# Side-chain replacements in a nanobody against a HesB/YadR/YfhF family protein

Target, a HesB/YadR/YfhF family protein from Bacillaceae: MMFSITSPVVKLYKDELGLKQGDGLQLFCRYAGSESGLCIGVEKGKPTEEDYVQEIDGIHFYVKPHEVWFVEKMSMDYDDIDEQFTINLPSIA

Starting nanobody, numbered sequentially: QVQLVESGGGLVQAGDSLRVSCAGSGFSFALYDLGWFRQAPGKEREFVASIDPGGSTYYADSVRGRFTISRDNAESMMYLQMNSLKPEDTAVYYCAAALPVYIGELYEEDIDYWGQGTQVTVSS

Modelled complex:
């Protein structure tokens, strides 16, 4: 797996965005000014044949080929009891 | 249905501290990037601070070291602790929320939801 997103996180996206089985979410790299560094973006869309895709709980999380390095070994987790979100992004840590 | 409501603004003297708060409702609070912007009279609204869902924080240079942003997802609250206040910090402070998740400072054009603002006035 290139990246991991736990089921609680996927549920949050499904609920917030009204996602259905087979819908796609793009993970992408965004520059946020010189001192803020790189940002991860998330947006609804459809993957193309060249994209890296991980299906998680029926959602296609995808990344453009030139941005795979950015999300490599990324993890997202959500503890719904404490409502705590954890994001690890090793590429820019 | 979506609401962001700021509170805690007021009149203080230079050197004082003040904490402003933002209460969110009607959306999945924990999923959003959150931030504070401010607008001084006659100026454009500017970025102050942001905090991503994972707790990573970012600050404008003018406030770094004096202001601390935090979030409490369980209570759907975001806070801005403002220490060592200066007259130049006088502004209306707005809370903001943006989806998708961004690591870094927020840009006004990417904000999905804005609060109504709370006035902070720092007298010399």
């Amino acid at each position: 797996m290139m990246f991991s997103i736990t089921s609680p996180v996927v549920k949050l996206y499904k609920d917030e965005l009204g996602l259905k089985q087979g819908d796609g979410l793009q993970l992408f790299c965004r520059y946020a000014g010189s001192e803020s560094g790189l940002c991860i973006g998330v947006e609804k869309g459809k993957p193309t044949e060249e994209d890296y895709v991980q299906e998680i709980d029926g959602i296609h999380f995808y990344v453009k080929p030139h941005e795979v390095w950015f999300v490599e070994k990324m993890s997202m987790d959500y503890d719904d009891i404490d409502e705590q979100f954890t994001i690890n992004l090793p590429s820019i840590a | 249905q979506v609401q962001l409501v700021e509170s805690g603004g007021g009149l203080v003297q230079a050197g004082d501290s003040l904490r402003v708060s933002c209460a969110g409702s009607g959306f999945s609070f924990a999923l959003y990037d959150l931030g504070w912007f401010r607008q001084a009279p006659g100026k454009e609204r500017e970025f102050v601070a942001s905090i991503d869902p994972g707790g990573s924080t970012y600050y404008a240079d003018s406030v770094r070291g004096r202001f601390t942003i935090s979030r409490d997802n369980a209570e759907s609250m975001m806070y801005l602790q403002m220490n060592s206040l200066k007259p130049e910090d006088t502004a209306v402070y707005y809370c903001a929320a943006a989806l998708p998740v961004y690591i870094g400072e927020l840009y006004e054009e990417d904000i999905d939801y804005w609060g109504q603002g709370t006035q902070v006035t720092v007298s010399s």

All structures were computer models, and the effects on binding were predicted from them rather than measured.

## CDR3 and CDR1 at the target's strands and helix

The first mutant, P100E, changed a CDR3 proline that lay against target G41 and V42. With it in place, the target was predicted to be engaged better than by the starting design, and the mutant became the template, the best design so far. The pose shifted: E100 formed a salt bridge with target R30, and binder V101 gained a backbone hydrogen bond with target I40. A polar side chain reaching R30 and the new backbone pairing probably both helped.

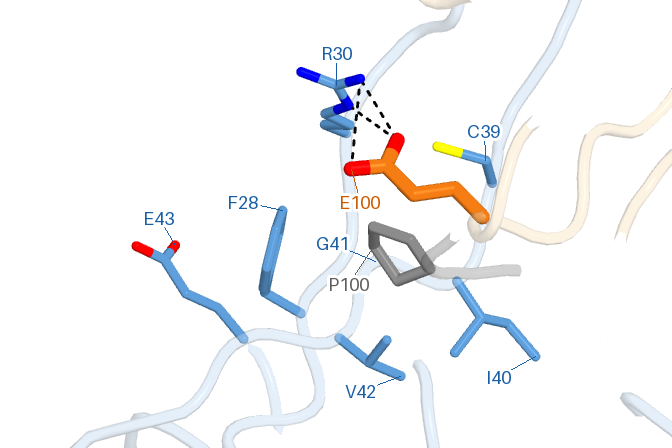
P100E near target R30, C39 and G41, with the old side chain gray, the new one orange and target residues blue. Throughout, dashed lines are the polar contacts of just the one model drawn; only those that persist from model to model count as bonds in the text.

A30G+L31R altered two CDR1 residues: A30 touched target Y78, and L31 packed against target L12, Y13, E16 and F85. The predicted interface was far worse than the template's, and no reliable pose emerged. Arginine may have suited this largely hydrophobic patch poorly, but its effect could not be separated from the glycine's.

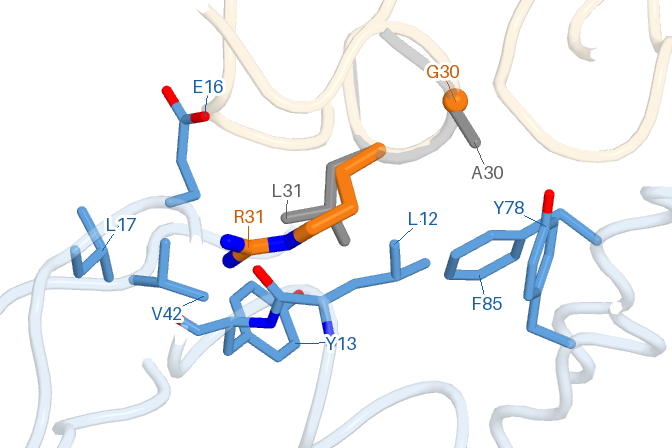
A30G+L31R laid onto the template's pose, near target L12, Y13, E16, Y78 and F85.

S28I+E105P replaced a CDR1 serine hydrogen-bonded to target E16 and a CDR3 glutamate with no steady contact. The resulting nanobody was predicted to bind more tightly and became the template. I28 kept the backbone hydrogen bond to E16 and extended its packing to target L12 and D15, while P105 made no steady contact. Broader coverage of the helix was a plausible cause, although neither replacement was tested alone.

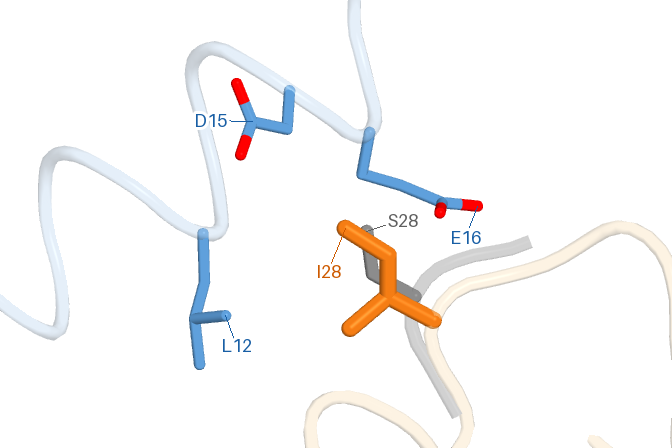
S28I beside target L12, D15 and E16.

Y102S removed a CDR3 ring that rested on target A32 and C39. Modelled engagement improved, and the serine was carried forward. S102 only grazed target L38 and C39; elsewhere, binder L99 gained contact with target L17 and E100 lost contact with target G41. The smaller residue may have let the loop settle, but the contacts gave no clear explanation.

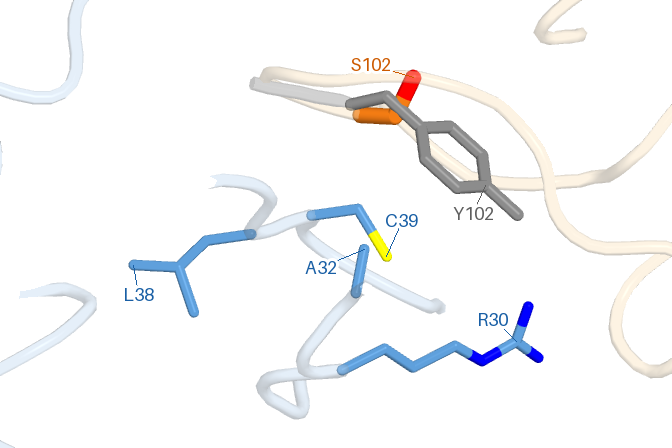
Y102S near target R30, A32, L38 and C39.

## CDR1 and CDR2 around target E16, Y78 and F85

A30F enlarged the binder alanine that touched target Y78. Its computed interface was far worse than the template's, with no dependable pose. The site probably lacked room for a phenyl ring.

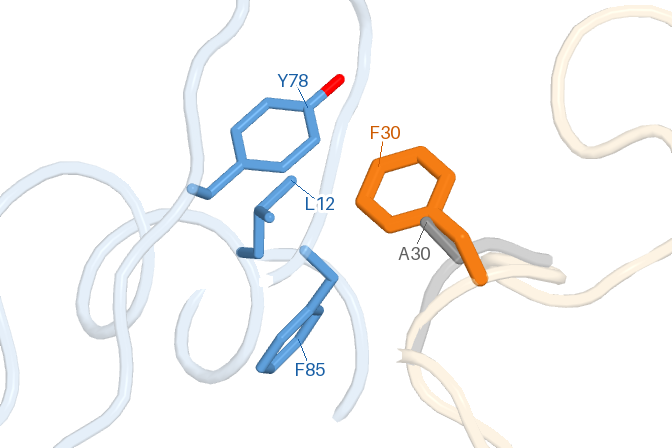
A30F near target L12, Y78 and F85.

Y32T replaced the CDR1 tyrosine that packed against target E16 and hydrogen-bonded to it. This mutant was predicted to be a much looser binder than the template and could not be placed with confidence. Threonine retained a hydroxyl but presumably lacked the reach and flat surface of the ring.

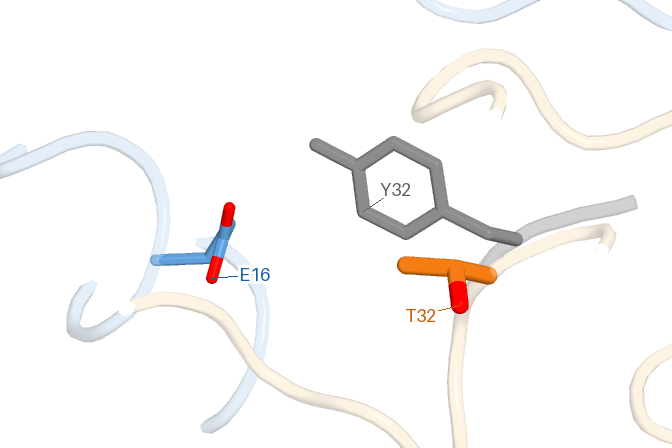
Y32T beside target E16.

Y32R put a positive charge in place of the same tyrosine, next to target E16. Predicted engagement fell far below the template's, again without a credible pose. Although arginine can pair with glutamate, opposite charge apparently could not substitute for the tyrosine's shape.

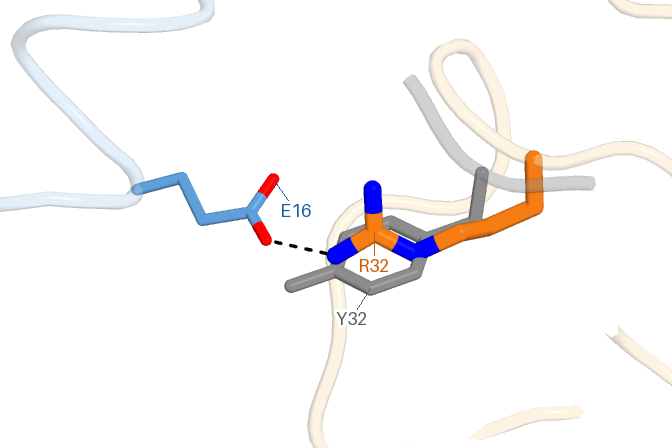
Y32R beside target E16.

Y32H+P53W changed that tyrosine together with a CDR2 proline lying on target F85. The modelled interface was much worse than the template's, and the pose was uncertain. Histidine may have been too short or tryptophan too bulky; the other replacements at position 32 suggested that losing tyrosine could have been enough.

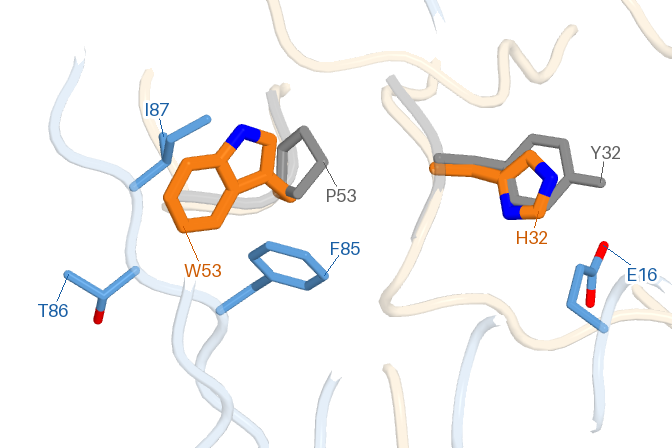
Y32H+P53W near target E16, F85, T86 and I87.

## CDR3 along the target's strands and loops

In Y107L+D110Q, the original tyrosine touched target A32 and G33 and hydrogen-bonded to the G33 backbone, while the aspartate formed a salt bridge with target R30. The mutant was predicted to bind about as tightly as the template, which was retained. L107 and Q110 still touched A32 and R30, respectively, but both polar bonds disappeared. Either those bonds contributed little, or a new contact between binder I103 and target L89 offset their loss.

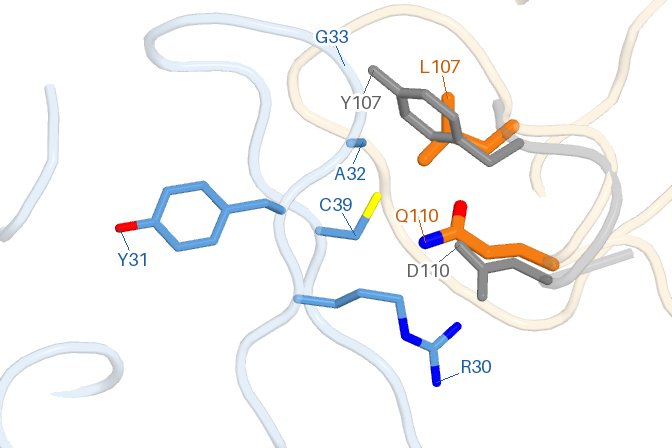
Y107L+D110Q near target R30, A32 and G33.

I103W replaced a residue that packed against target L38 and I92 and shared a backbone hydrogen bond with L38. With tryptophan in place, the target was predicted to be engaged better, and this mutant became the template. W103 preserved the hydrogen bond and contacted target C39, I40, I87, L89 and I92. The broad indole ring probably covered this hydrophobic surface more fully than isoleucine had.

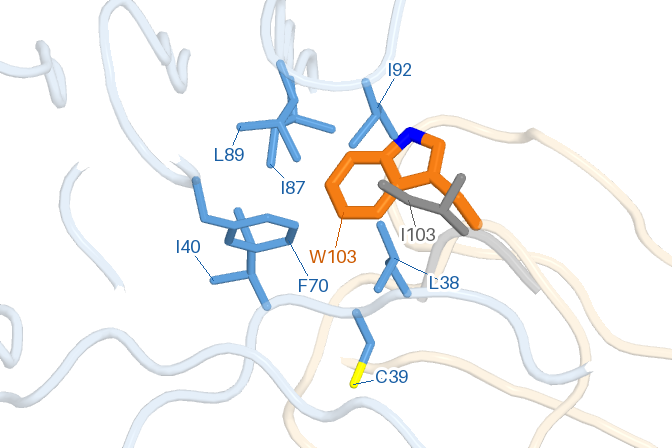
I103W among target L38, C39, I40, I87, L89 and I92.

E100G+S102Q changed the glutamate paired with target R30 and the nearby serine, both of which touched target C39. The computed interface was worse than the template's. G100 merely brushed target R30, I40 and V42, whereas Q102 still lay on C39. Loss of the polar link to R30 was a likely cause, though added loop flexibility or the larger residue at 102 could have contributed.

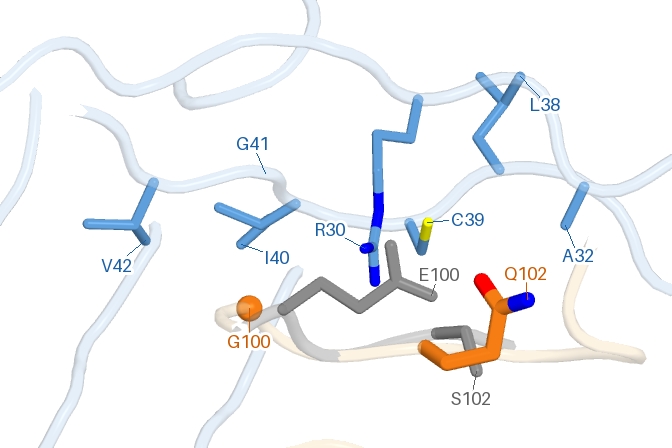
E100G+S102Q near target R30, C39, I40 and V42.

L99I substituted an isomer for the binder leucine lying against target L17 and V42. Binding was predicted to be looser than for the template. I99 kept both contacts and added target Y13, so lost contacts did not explain the result. Branching closer to the backbone may have fitted the loop less well.

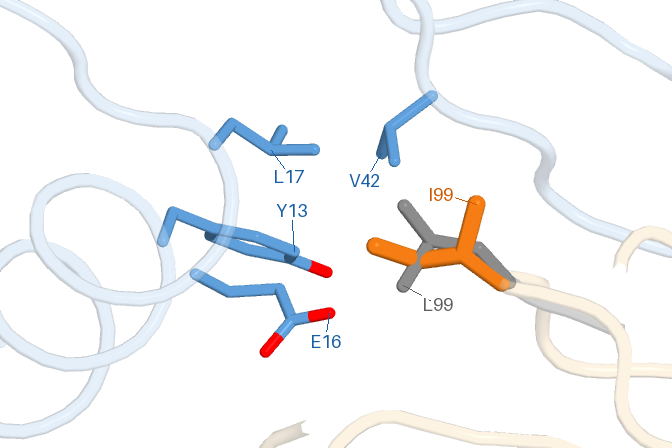
L99I near target Y13, L17 and V42.

V101I+I111Y combined changes to a valine that touched target I87 and paired with the I40 backbone, and to an isoleucine with no steady contact. Modelled engagement was worse than with the template. I101 kept its contacts and also reached target M76 and F85, while Y111 made no steady contact. Binder P105 and Y107 gained hydrogen bonds to the target G33 backbone, and E100 lost contact with target C39. These changes did not clearly account for the decline or assign it to either replacement.

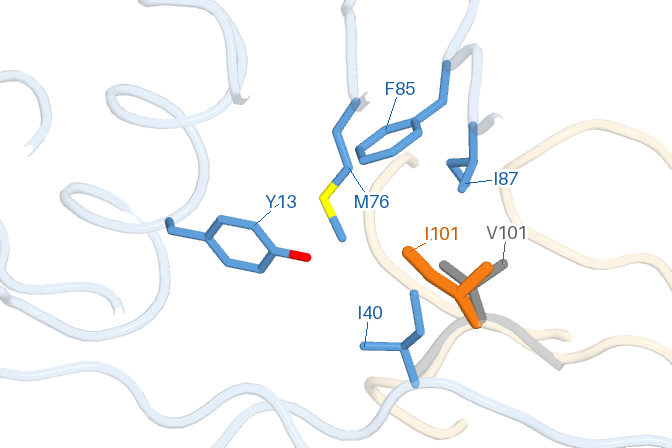
V101I near target I40, M76, F85 and I87.

## CDR contacts with target E16, R30 and I40

Y32N placed a small amide where the binder tyrosine met target E16. The predicted interface was far poorer than the template's, and no trustworthy pose was found. As with threonine, the ability to form hydrogen bonds seemed insufficient without the tyrosine's length and ring.

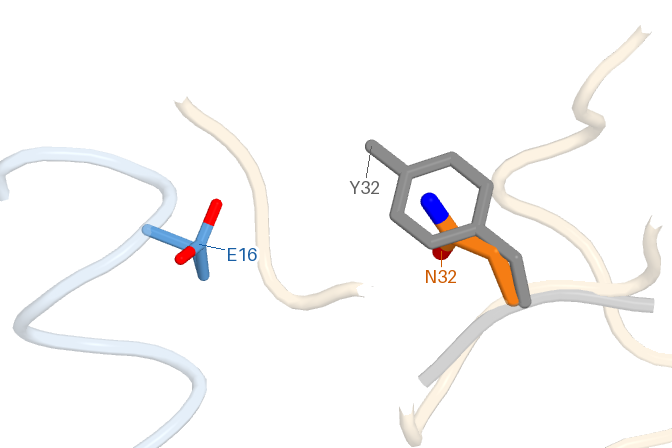
Y32N beside target E16.

I28V shortened the binder residue covering target L12, D15 and E16. The mutant was expected to bind about as tightly as the template, so isoleucine stayed. V28 maintained the same packing and the backbone hydrogen bond to E16, suggesting that either branched hydrophobic residue sufficed.

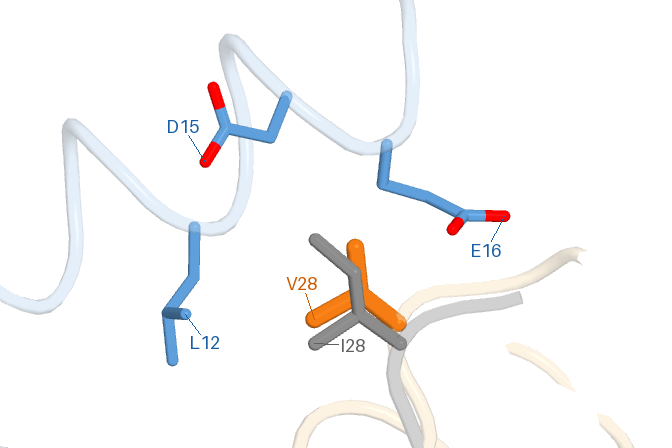
I28V beside target L12, D15 and E16.

E100Q neutralized the binder glutamate that paired with target R30 and touched C39. The target was predicted to be engaged about as well as by the template, which remained unchanged. Q100 hydrogen-bonded to R30 and still touched C39. A polar group at the right distance therefore seemed to matter more than a full charge.

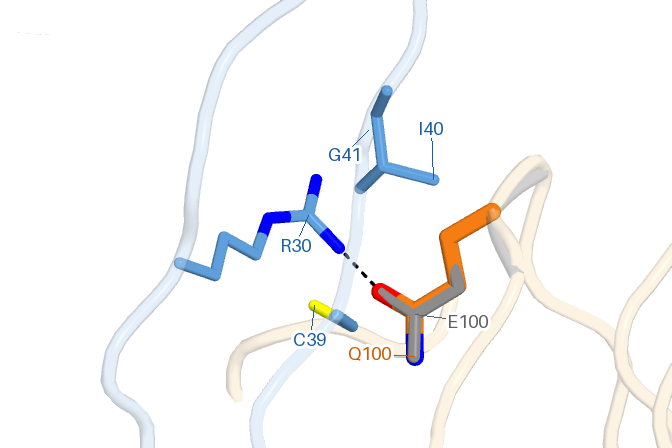
E100Q near target R30, C39, I40 and G41.

D52N+V101I changed a CDR2 aspartate without steady target contact and the CDR3 valine that met target I40 and I87. The computed interface was better than the template's, and both replacements were kept. I101 retained its contacts and added target F85, N52 made no steady contact, and binder L99 lost contact with target V42. Extra hydrophobic packing may have helped, but V101I had fared worse alongside I111Y, so the partner replacement or its combination with I101 apparently mattered.

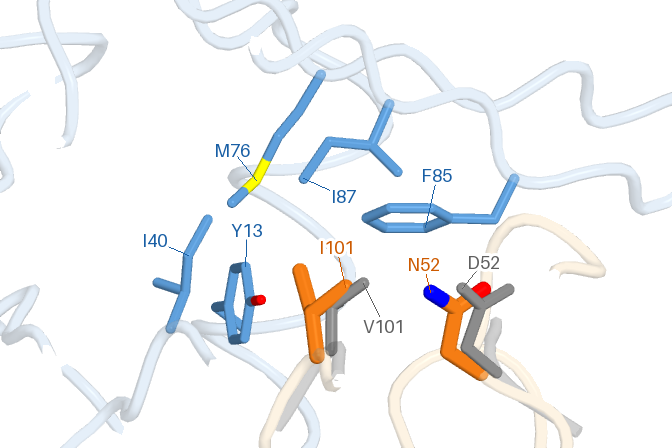
V101I, from D52N+V101I, near target I40, F85 and I87.

## The assembled interface

The best design carried S28I+D52N+P100E+V101I+Y102S+I103W+E105P. It had a confidently modelled interface and was predicted to bind far better than the starting nanobody.

Final sequence: QVQLVESGGGLVQAGDSLRVSCAGSGFIFALYDLGWFRQAPGKEREFVASINPGGSTYYADSVRGRFTISRDNAESMMYLQMNSLKPEDTAVYYCAAALEISWGPLYEEDIDYWGQGTQVTVSS

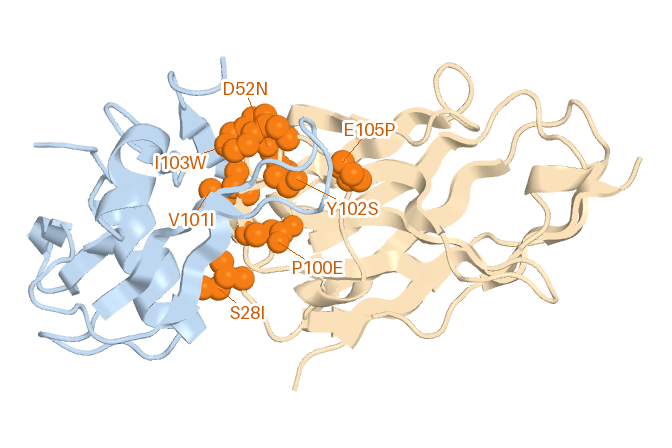
The final complex, with the target pale blue, the binder pale orange and side chains differing from the start as orange spheres.

In CDR1, the predictions favored isoleucine or valine at 28 against the target helix, alanine at 30 beside target Y78, and tyrosine at 32 against target E16. Binder L31 covered target L12 and Y13, and P53 in CDR2 lay on target F85, although neither was varied alone.

In CDR3, they favored leucine at 99 against target L17, glutamate or glutamine at 100 to reach target R30, serine over tyrosine at 102, and tryptophan at 103 across target I40, I87, L89 and I92. The backbones of binder residues 101 and 103 paired with target I40 and L38, while the benefit of isoleucine at 101 depended on context. The polar bonds of binder Y107 and D110 appeared dispensable.

The changes to avoid, according to the predictions, were above all the loss of binder Y32 and a bulky ring at 30, along with the A30G+L31R pair. Smaller predicted penalties came with isoleucine at 99 and with the pairs E100G+S102Q and V101I+I111Y.